A phenylalanine sits midway along the target strand that this site is built around, offering a partner both its backbone for hydrogen bonding and its ring for packing. The target is phosphopantetheine adenylyltransferase from Bacteroidales, and the binder is an 85-residue miniprotein.

Target sequence: MTTALFAGSFDPFTIGHADIVTRGLRLFDSVVIAIGVNDKKQPLYTSEERLRQISSFYAEEKRIKVIAYTGLTADIAKEVGATVLLRGIRSGLDYEYERSLADINRCLTGIETVFLFTAQHLSHVSSGAIRELINHGHDVSGMLPPGFVL

Starting binder: GEEDYTSIILEFDASNPKSKKILMEILKRIMKEIIEDAKENGRDPEELERYFPKLEKAIENSDGEVTIIFRDHGGGEFDFSIEER

Modelled complex:
Amino acid sequence: MTTALFAGSFDPFTIGHADIVTRGLRLFDSVVIAIGVNDKKQPLYTSEERLRQISSFYAEEKRIKVIAYTGLTADIAKEVGATVLLRGIRSGLDYEYERSLADINRCLTGIETVFLFTAQHLSHVSSGAIRELINHGHDVSGMLPPGFVL
Amino acid sequence: GEEDYTSIILEFDASNPKSKKILMEILKRIMKEIIEDAKENGRDPEELERYFPKLEKAIENSDGEVTIIFRDHGGGEFDFSIEER
């Protein structure tokens, strides 16, 4: 039985994140979506709001669990019994950075990382792009998973 | 556009028995999906069905850090690469 931990800020969750989760459920028996809480930043949505948004979207998918956490991703992965970390990457530069973090996580905790490259047609979608568009009054519905409620 | 592909990257320490077990489980799922995708796209999977057990055995016998990359080009067409680090 394999459980993947998919960690991120998810402020907000995007159609790109949903694609990674869908692909992850093909590779793993379950996926834990872990919302990182950083008290030194001003998020667009609170951790409670993000937890609600994602949990409600996946309410009928029993293979998905959604949590919020603070501290190191590797520590929460061990706490929830995750067997791997799942990471989405959009570029070769992202991969090199993520590869070095995966090496550190392996050394610290023994937890391995699986990388999924984002499909090219979704590469323009990021939480940061969505936040910028919202701040300028633009519609972002095309960058969210269909039926996702903010 | 055959440049539009997705990738799965497995970067595991195959010298660790627990990591190797997880790697082999994931590999079997990926290989199954590749064979099914080839069949769905009218491709004969016979060569893949011969190759994949040999690949599994090679990785099972590995004692190092391995990187395995699967590139899905669509239409049942995949590239594979294996690197020991």
């Amino acid at each position: 039985m394999t459980t993947a931990l998919f960690a991120g800020s998810f402020d907000p969750f995007t159609i790109g994140h949903a694609d990674i989760v869908t692909r992850g459920l093909r590779l793993f028996d379950s996926v834990v979506i872990a919302i990182g809480v950083n008290d030194k930043k001003q998020p667009l949505y609170t951790s409670e709001e993000r937890l609600r948004q994602i949990s409600s979207f996946y309410a009928e998918e029993k293979r998905i669990k959604v949590i919020a956490y603070t501290g190191l991703t590797a520590d929460i992965a061990k706490e929830v019994g995750a067997t791997v970390l799942l990471r989405g990457i959009r570029s070769g530069l992202d991969y090199e950075y993520e590869r070095s973090l995966a090496d550190i996580n392996r050394c610290l905790t023994g937890i391995e990382t699986v990388f999924l490259f984002t499909a090219q047609h979704l590469s323009h979608v990021s939480s940061g792009a969505i936040r910028e568009l919202i701040n300028h009054g633009h519609d972002v519905s095309g960058m969210l998973p269909p039926g996702f409620v903010l | 556009g055959e440049e539009d592909y997705t990738s799965i990257i497995l970067e595991f320490d195959a010298s660790n028995p627990k990591s190797k077990k997880i790697l082999m489980e994931i590999l079997k799922r990926i290989m199954k999906e590749i064979i099914e995708d080839a069949k769905e796209n009218g491709r004969d999977p016979e060569e893949l069905e011969r190759y994949f057990p040999k690949l599994e055995k090679a990785i099972e016998n590995s004692d190092g850090e391995v990187t395995i990359i699967f590139r899905d080009h669509g239409g049942g067409e995949f590239d594979f690469s294996i690197e020991e680090r």

That phenylalanine is Phe115. The binder's first strand pairs with the target backbone there and at Phe117, while its first helix lies against target Leu27 and Phe28. All structures and outcomes here are computed, and none has been checked by experiment. Each design edits the template, meaning the best binder so far.

## Design 1: Position 11

Glu11Leu is expected to enhance affinity greatly. On the binder's first strand, the glutamate hydrogen bonds to target Tyr95 and forms a salt bridge with Arg99, but it also sits near the negative Asp103. Leucine keeps the packing against target Arg99 and adds Phe115, while binder Glu65 takes over the salt bridge. Trading charge repulsion for hydrophobic contact probably explains the gain, and Leu11 joins the template.

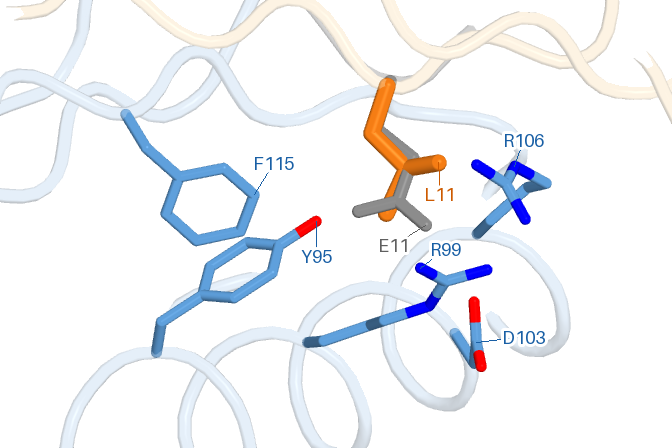
Glu11Leu, with the old side chain in gray, the new one in orange, and target Tyr95, Arg99, Asp103, Arg106 and Phe115 in blue. Throughout, dashed lines are the polar contacts of just the one model drawn; some don't hold up in repeat predictions, and the text doesn't count them.

## Design 2: Position 19

Ser19Asp ranks far worse. This serine in the binder's first helix rests against target Glu112 and hydrogen bonds to it. With aspartate, no reliable binding arrangement emerges, plausibly because a larger, acidic group would crowd another acid.

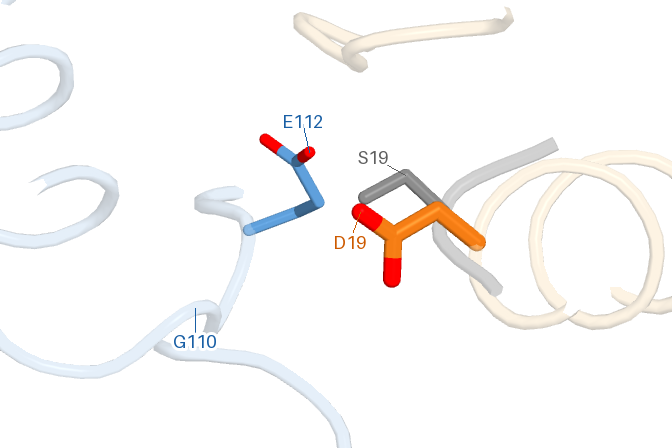
Ser19Asp beside target Gly110 and Glu112.

## Design 3: Position 3

With Glu3Lys, predicted binding is essentially unchanged. This loop position only grazes target Gln120 with either side chain, so its charge seems to matter little. The template keeps glutamate.

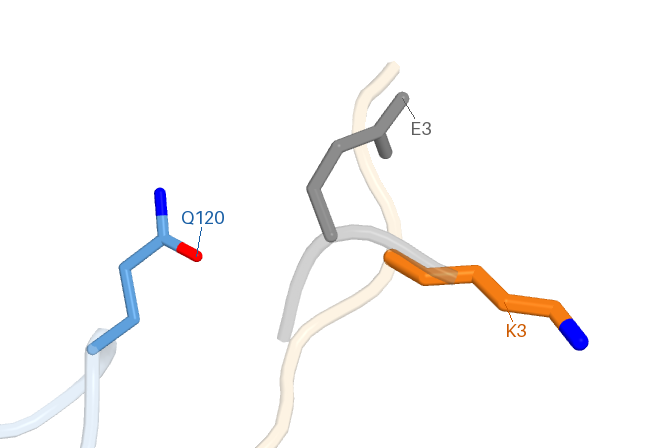
Glu3Lys near target Gln120.

## Design 4: Positions 13 and 25

Asp13Ala + Glu25Ser is predicted to be very harmful. Binder Asp13, at the end of the first strand, lies against target Arg106 and makes a backbone hydrogen bond to Glu112. In the helix, binder Glu25 touches target Thr2. Neither replacement holds a steady contact, and binder Phe12 also loses its packing against target Glu112 and Val114. This end of the strand appears to loosen, though neither edit can be blamed alone.

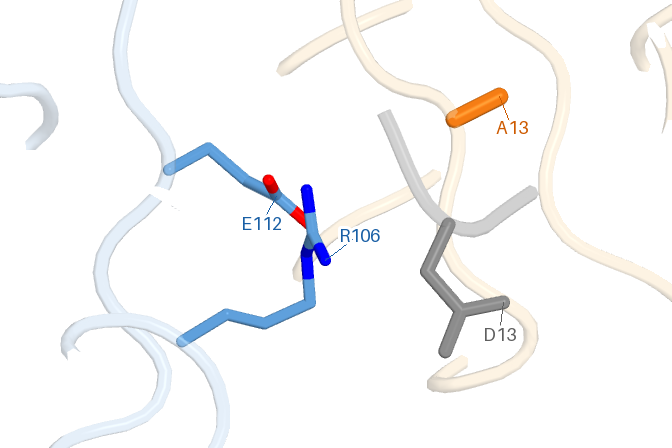
Asp13Ala with target Arg106 and Glu112.

## Design 5: Position 22

For Ile22Ser, the predicted effect is strongly negative. The isoleucine reaches from the helix to target Thr83, and the serine variant cannot be placed on the target with confidence. A small polar group probably fails to fill the space a branched hydrocarbon occupies.

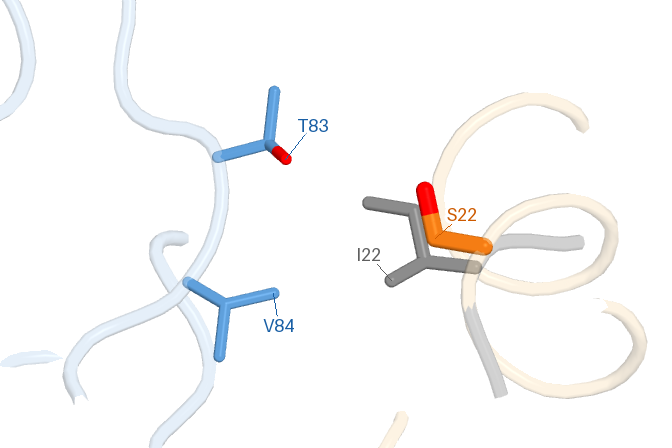
Ile22Ser next to target Thr83 and Val84.

## Design 6: Positions 4 and 9

Asp4Tyr + Ile9Val ranks better, and both edits enter the template. The loop aspartate packs against target Gln120, which tyrosine merely brushes. On the strand, valine keeps isoleucine's contacts with target Tyr95, Phe115 and Phe117, including the backbone pairing with Phe115. Binder Ile8 loses touch with target Leu27. These contacts don't explain the gain, and either edit could be responsible.

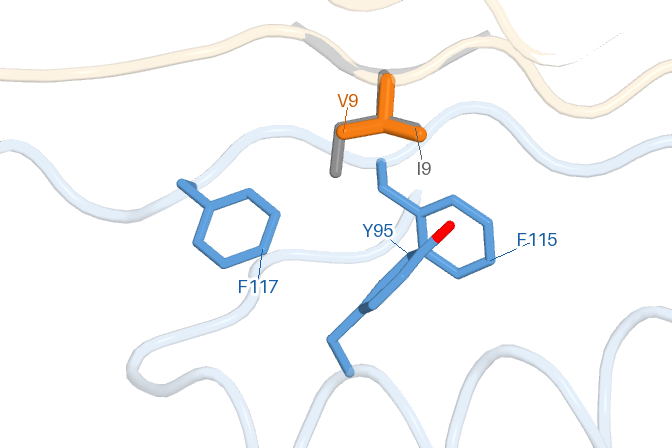
Ile9Val among target Tyr95, Phe115 and Phe117.

## Design 7: Positions 4 and 12

Predicted binding is sharply reduced by Tyr4Leu + Phe12Lys, and no trustworthy complex results. Binder Tyr4 hardly reaches the target, whereas Phe12 sits against target Glu112 and Val114. Putting a charge on that partly hydrophobic surface is the likelier problem, although the pair doesn't isolate it.

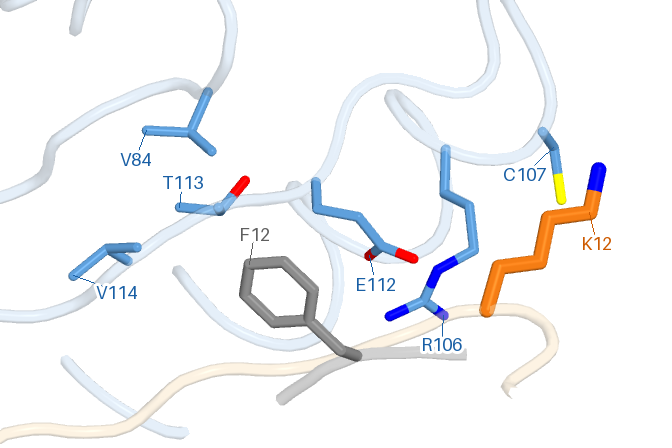
Phe12Lys overlaid on the earlier design's pose, with target Val84, Arg106, Glu112 and Val114.

## Design 8: Position 33

Glu33Val improves predicted binding. The glutamate, in the first helix, scarcely meets target Arg26, while valine packs against it. Binder Asp37 also gains a salt bridge to that arginine, and binder Ser7 gains a hydrogen bond to target Arg23. Arginine has a hydrocarbon stem and a charged tip, so a nonpolar neighbour plus a nearby acid may suit both parts. Val33 is carried forward.

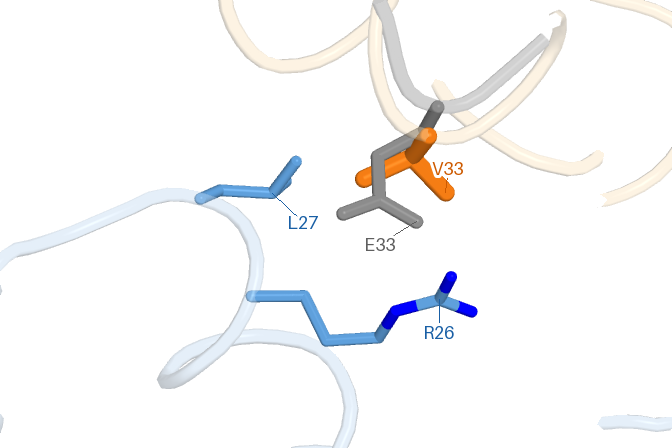
Glu33Val alongside target Arg26 and Leu27.

## Design 9: Position 19

Ser19Leu is expected to reduce affinity severely. Leucine cannot replace serine's hydrogen bond to target Glu112, and the binder's placement becomes uncertain. Since both an acid and a hydrocarbon fare badly here, charge alone is no explanation. The position probably needs a small hydrogen bond donor.

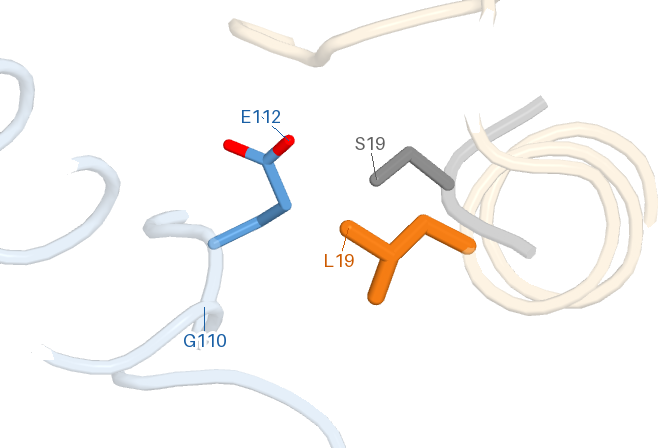
Ser19Leu beside target Gly110 and Glu112.

## Design 10: Positions 5 and 13

Tyr5Trp + Asp13Asn ranks far below the template. Tryptophan gives up tyrosine's packing against target Gln120. Asparagine keeps the backbone hydrogen bond to target Glu112 but loses contact with Arg106, perhaps for lack of a negative charge. The salt bridge from binder Glu65 to target Arg99 also disappears. With both ends of the strand altered, the cause remains ambiguous.

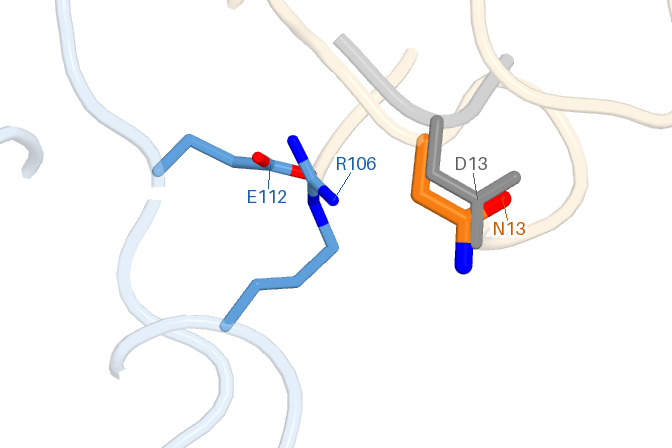
Asp13Asn with target Arg106 and Glu112.

## Design 11: Position 7

Ser7Met is predicted to be harmless, but brings no clear gain and isn't kept. Methionine swaps serine's side-chain hydrogen bond to target Arg23 for packing against Phe117. The backbone hydrogen bonds to both target residues survive, which may be why this strand position tolerates the change.

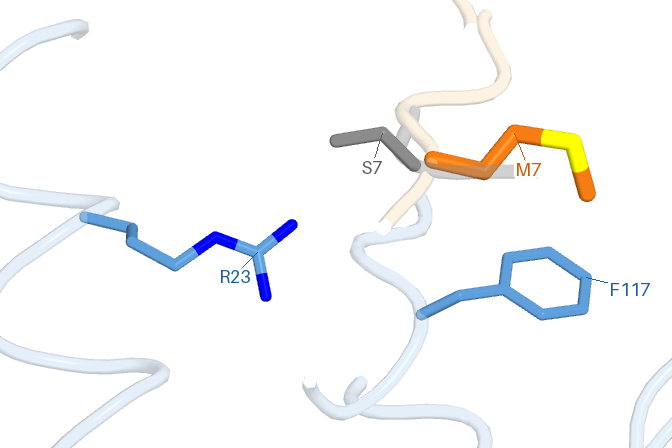
Ser7Met with target Arg23 and Phe117.

## Design 12: Position 8

The predicted effect of Ile8Val is negative. Both side chains contact target Leu116, but valine is a carbon smaller and may fill the space less well. Neighbouring contacts shift too, with binder Thr6 moving from target Phe117 to Ala119.

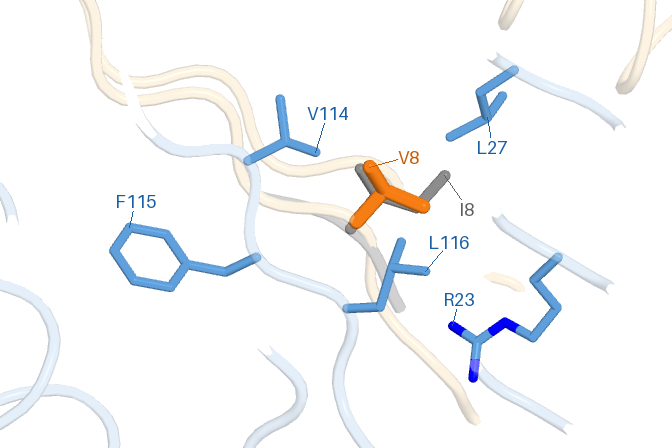
Ile8Val amid target Arg23, Leu27, Val114, Phe115 and Leu116.

## Design 13: Position 25

Glu25Lys ranks about level with the template, which stays as it is. Either side chain leans on target Thr2, suggesting that this helix contact depends little on charge.

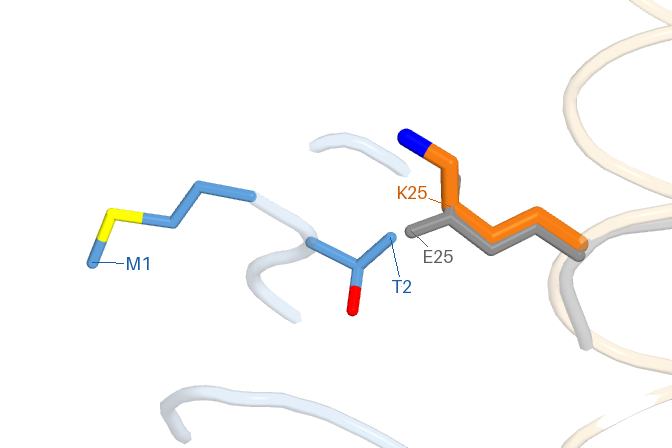
Glu25Lys near target Met1 and Thr2.

## Design 14: Position 79

Asp79Ser leaves predicted binding much the same and isn't adopted. That fits a position on the binder's third strand where neither residue makes lasting contact with the target.

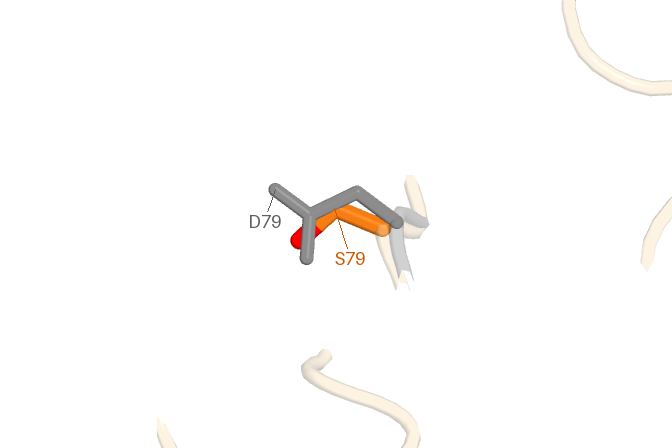
Asp79Ser, with no target residue close enough to draw.

## Design 15: Position 33

Val33Ala is predicted to be harmful. Alanine makes a backbone hydrogen bond to target Arg26 but lacks valine's packing against it. Together with the earlier glutamate, this suggests that the position benefits from nonpolar bulk beyond a single methyl group.

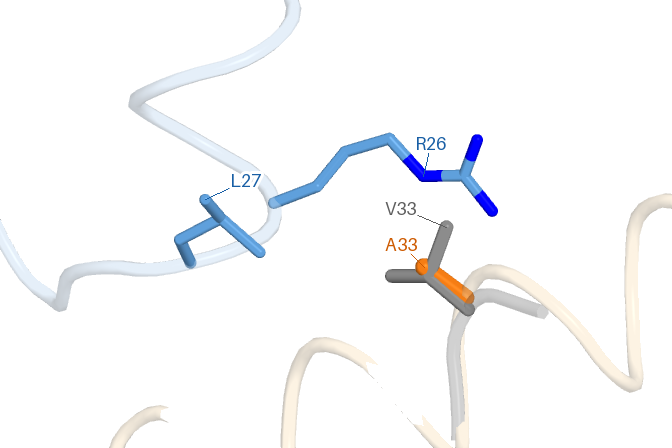
Val33Ala alongside target Arg26 and Leu27.

## Design 16: Position 9

Val9Thr is expected to reduce affinity. Threonine retains the backbone pairing and the packing against target Tyr95 and Phe115, but loses Phe117. The two side chains are nearly the same shape, so the likely cost is placing a hydroxyl among aromatic rings.

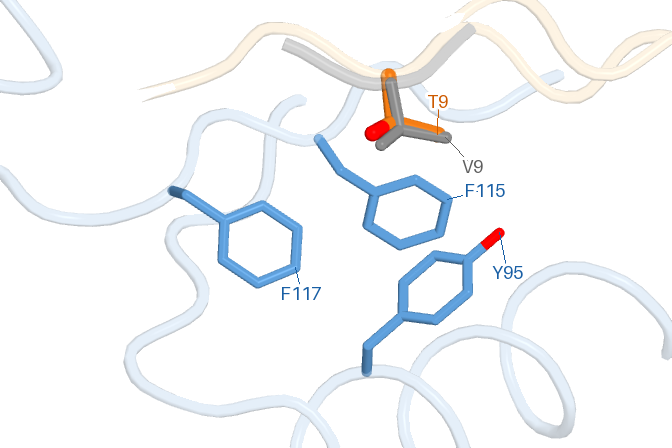
Val9Thr among target Tyr95, Phe115 and Phe117.

## Design 17: Positions 9 and 13

With Val9Ile + Asp13Asn, predicted binding is greatly reduced. The restored isoleucine makes the same contacts as valine, while asparagine again loses target Arg106. Binder Ser7 also drops its hydrogen bonds to target Arg23. Every design that replaces binder Asp13 ranks far worse, which makes that the main suspect, although it is never edited alone.

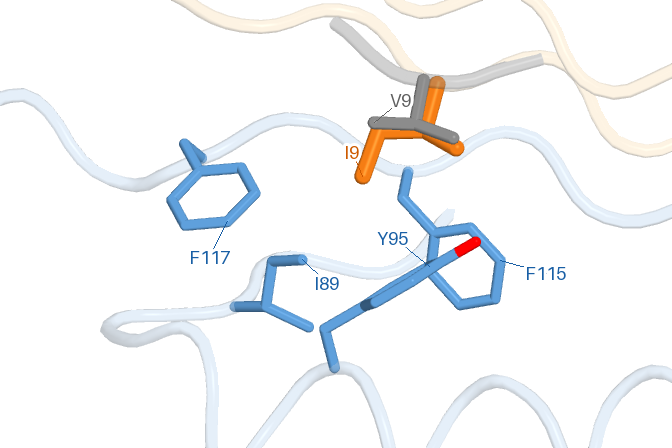
Val9Ile with target Ile89, Tyr95, Phe115 and Phe117.

## Design 18: Position 12

Phe12Met has a strongly negative predicted effect. In the template, the ring covers target Val84, Glu112 and Val114, whereas methionine finds no stable contact. Hydrophobicity alone seems insufficient, and the ring's broad, rigid shape probably matters.

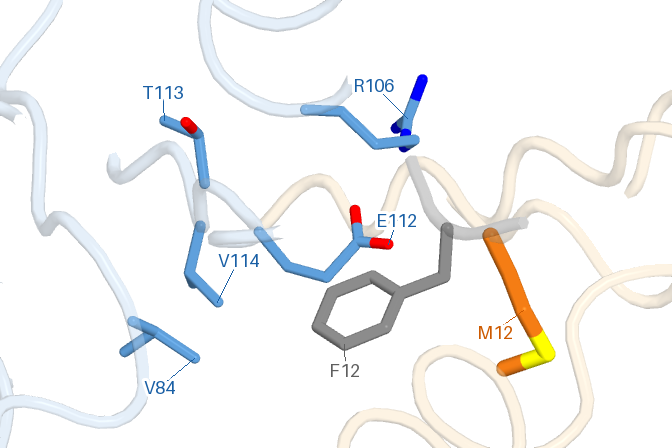
Phe12Met with target Val84, Arg106, Glu112, Thr113 and Val114.

## What this target wants

The best binder is design 8, which carries Asp4Tyr + Ile9Val + Glu11Leu + Glu33Val. It ranks far better than the start, and its interface is predicted with confidence.

Final binder: GEEYYTSIVLLFDASNPKSKKILMEILKRIMKVIIEDAKENGRDPEELERYFPKLEKAIENSDGEVTIIFRDHGGGEFDFSIEER

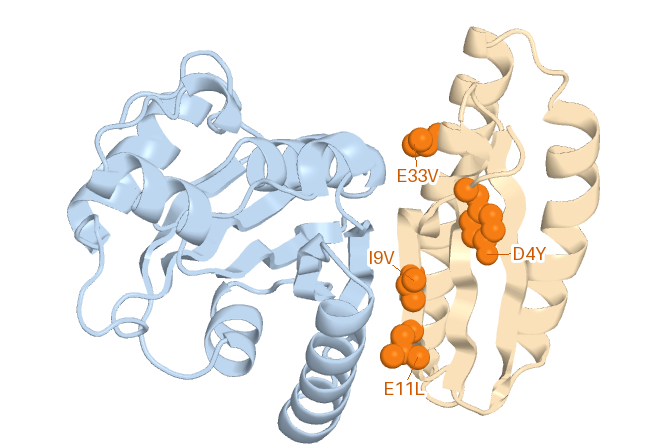
The final complex, with the target in pale blue, the binder in pale orange, and side chains that differ from the start as orange spheres.

The predictions favor a binder strand that pairs with target Phe115 and Phe117 and presents a nonpolar middle. On the binder, that means isoleucine at 8, a branched hydrocarbon such as valine at 9, leucine at 11 and phenylalanine at 12. Binder Asp13, against target Arg106, is probably worth keeping too. Along the helix, they favor serine at 19 for target Glu112, a bulky hydrophobe at 22 for target Thr83, and valine at 33 for target Arg26, with acids nearby to meet that arginine's charge.

The same predictions argue against an acid at binder position 11, a polar group at 9, a flexible substitute for the ring at 12, larger residues at 19, and smaller ones at 8, 22 or 33. Binder positions 3, 7, 25 and 79 each tolerate the one substitution tried, so they look like the safest places to vary.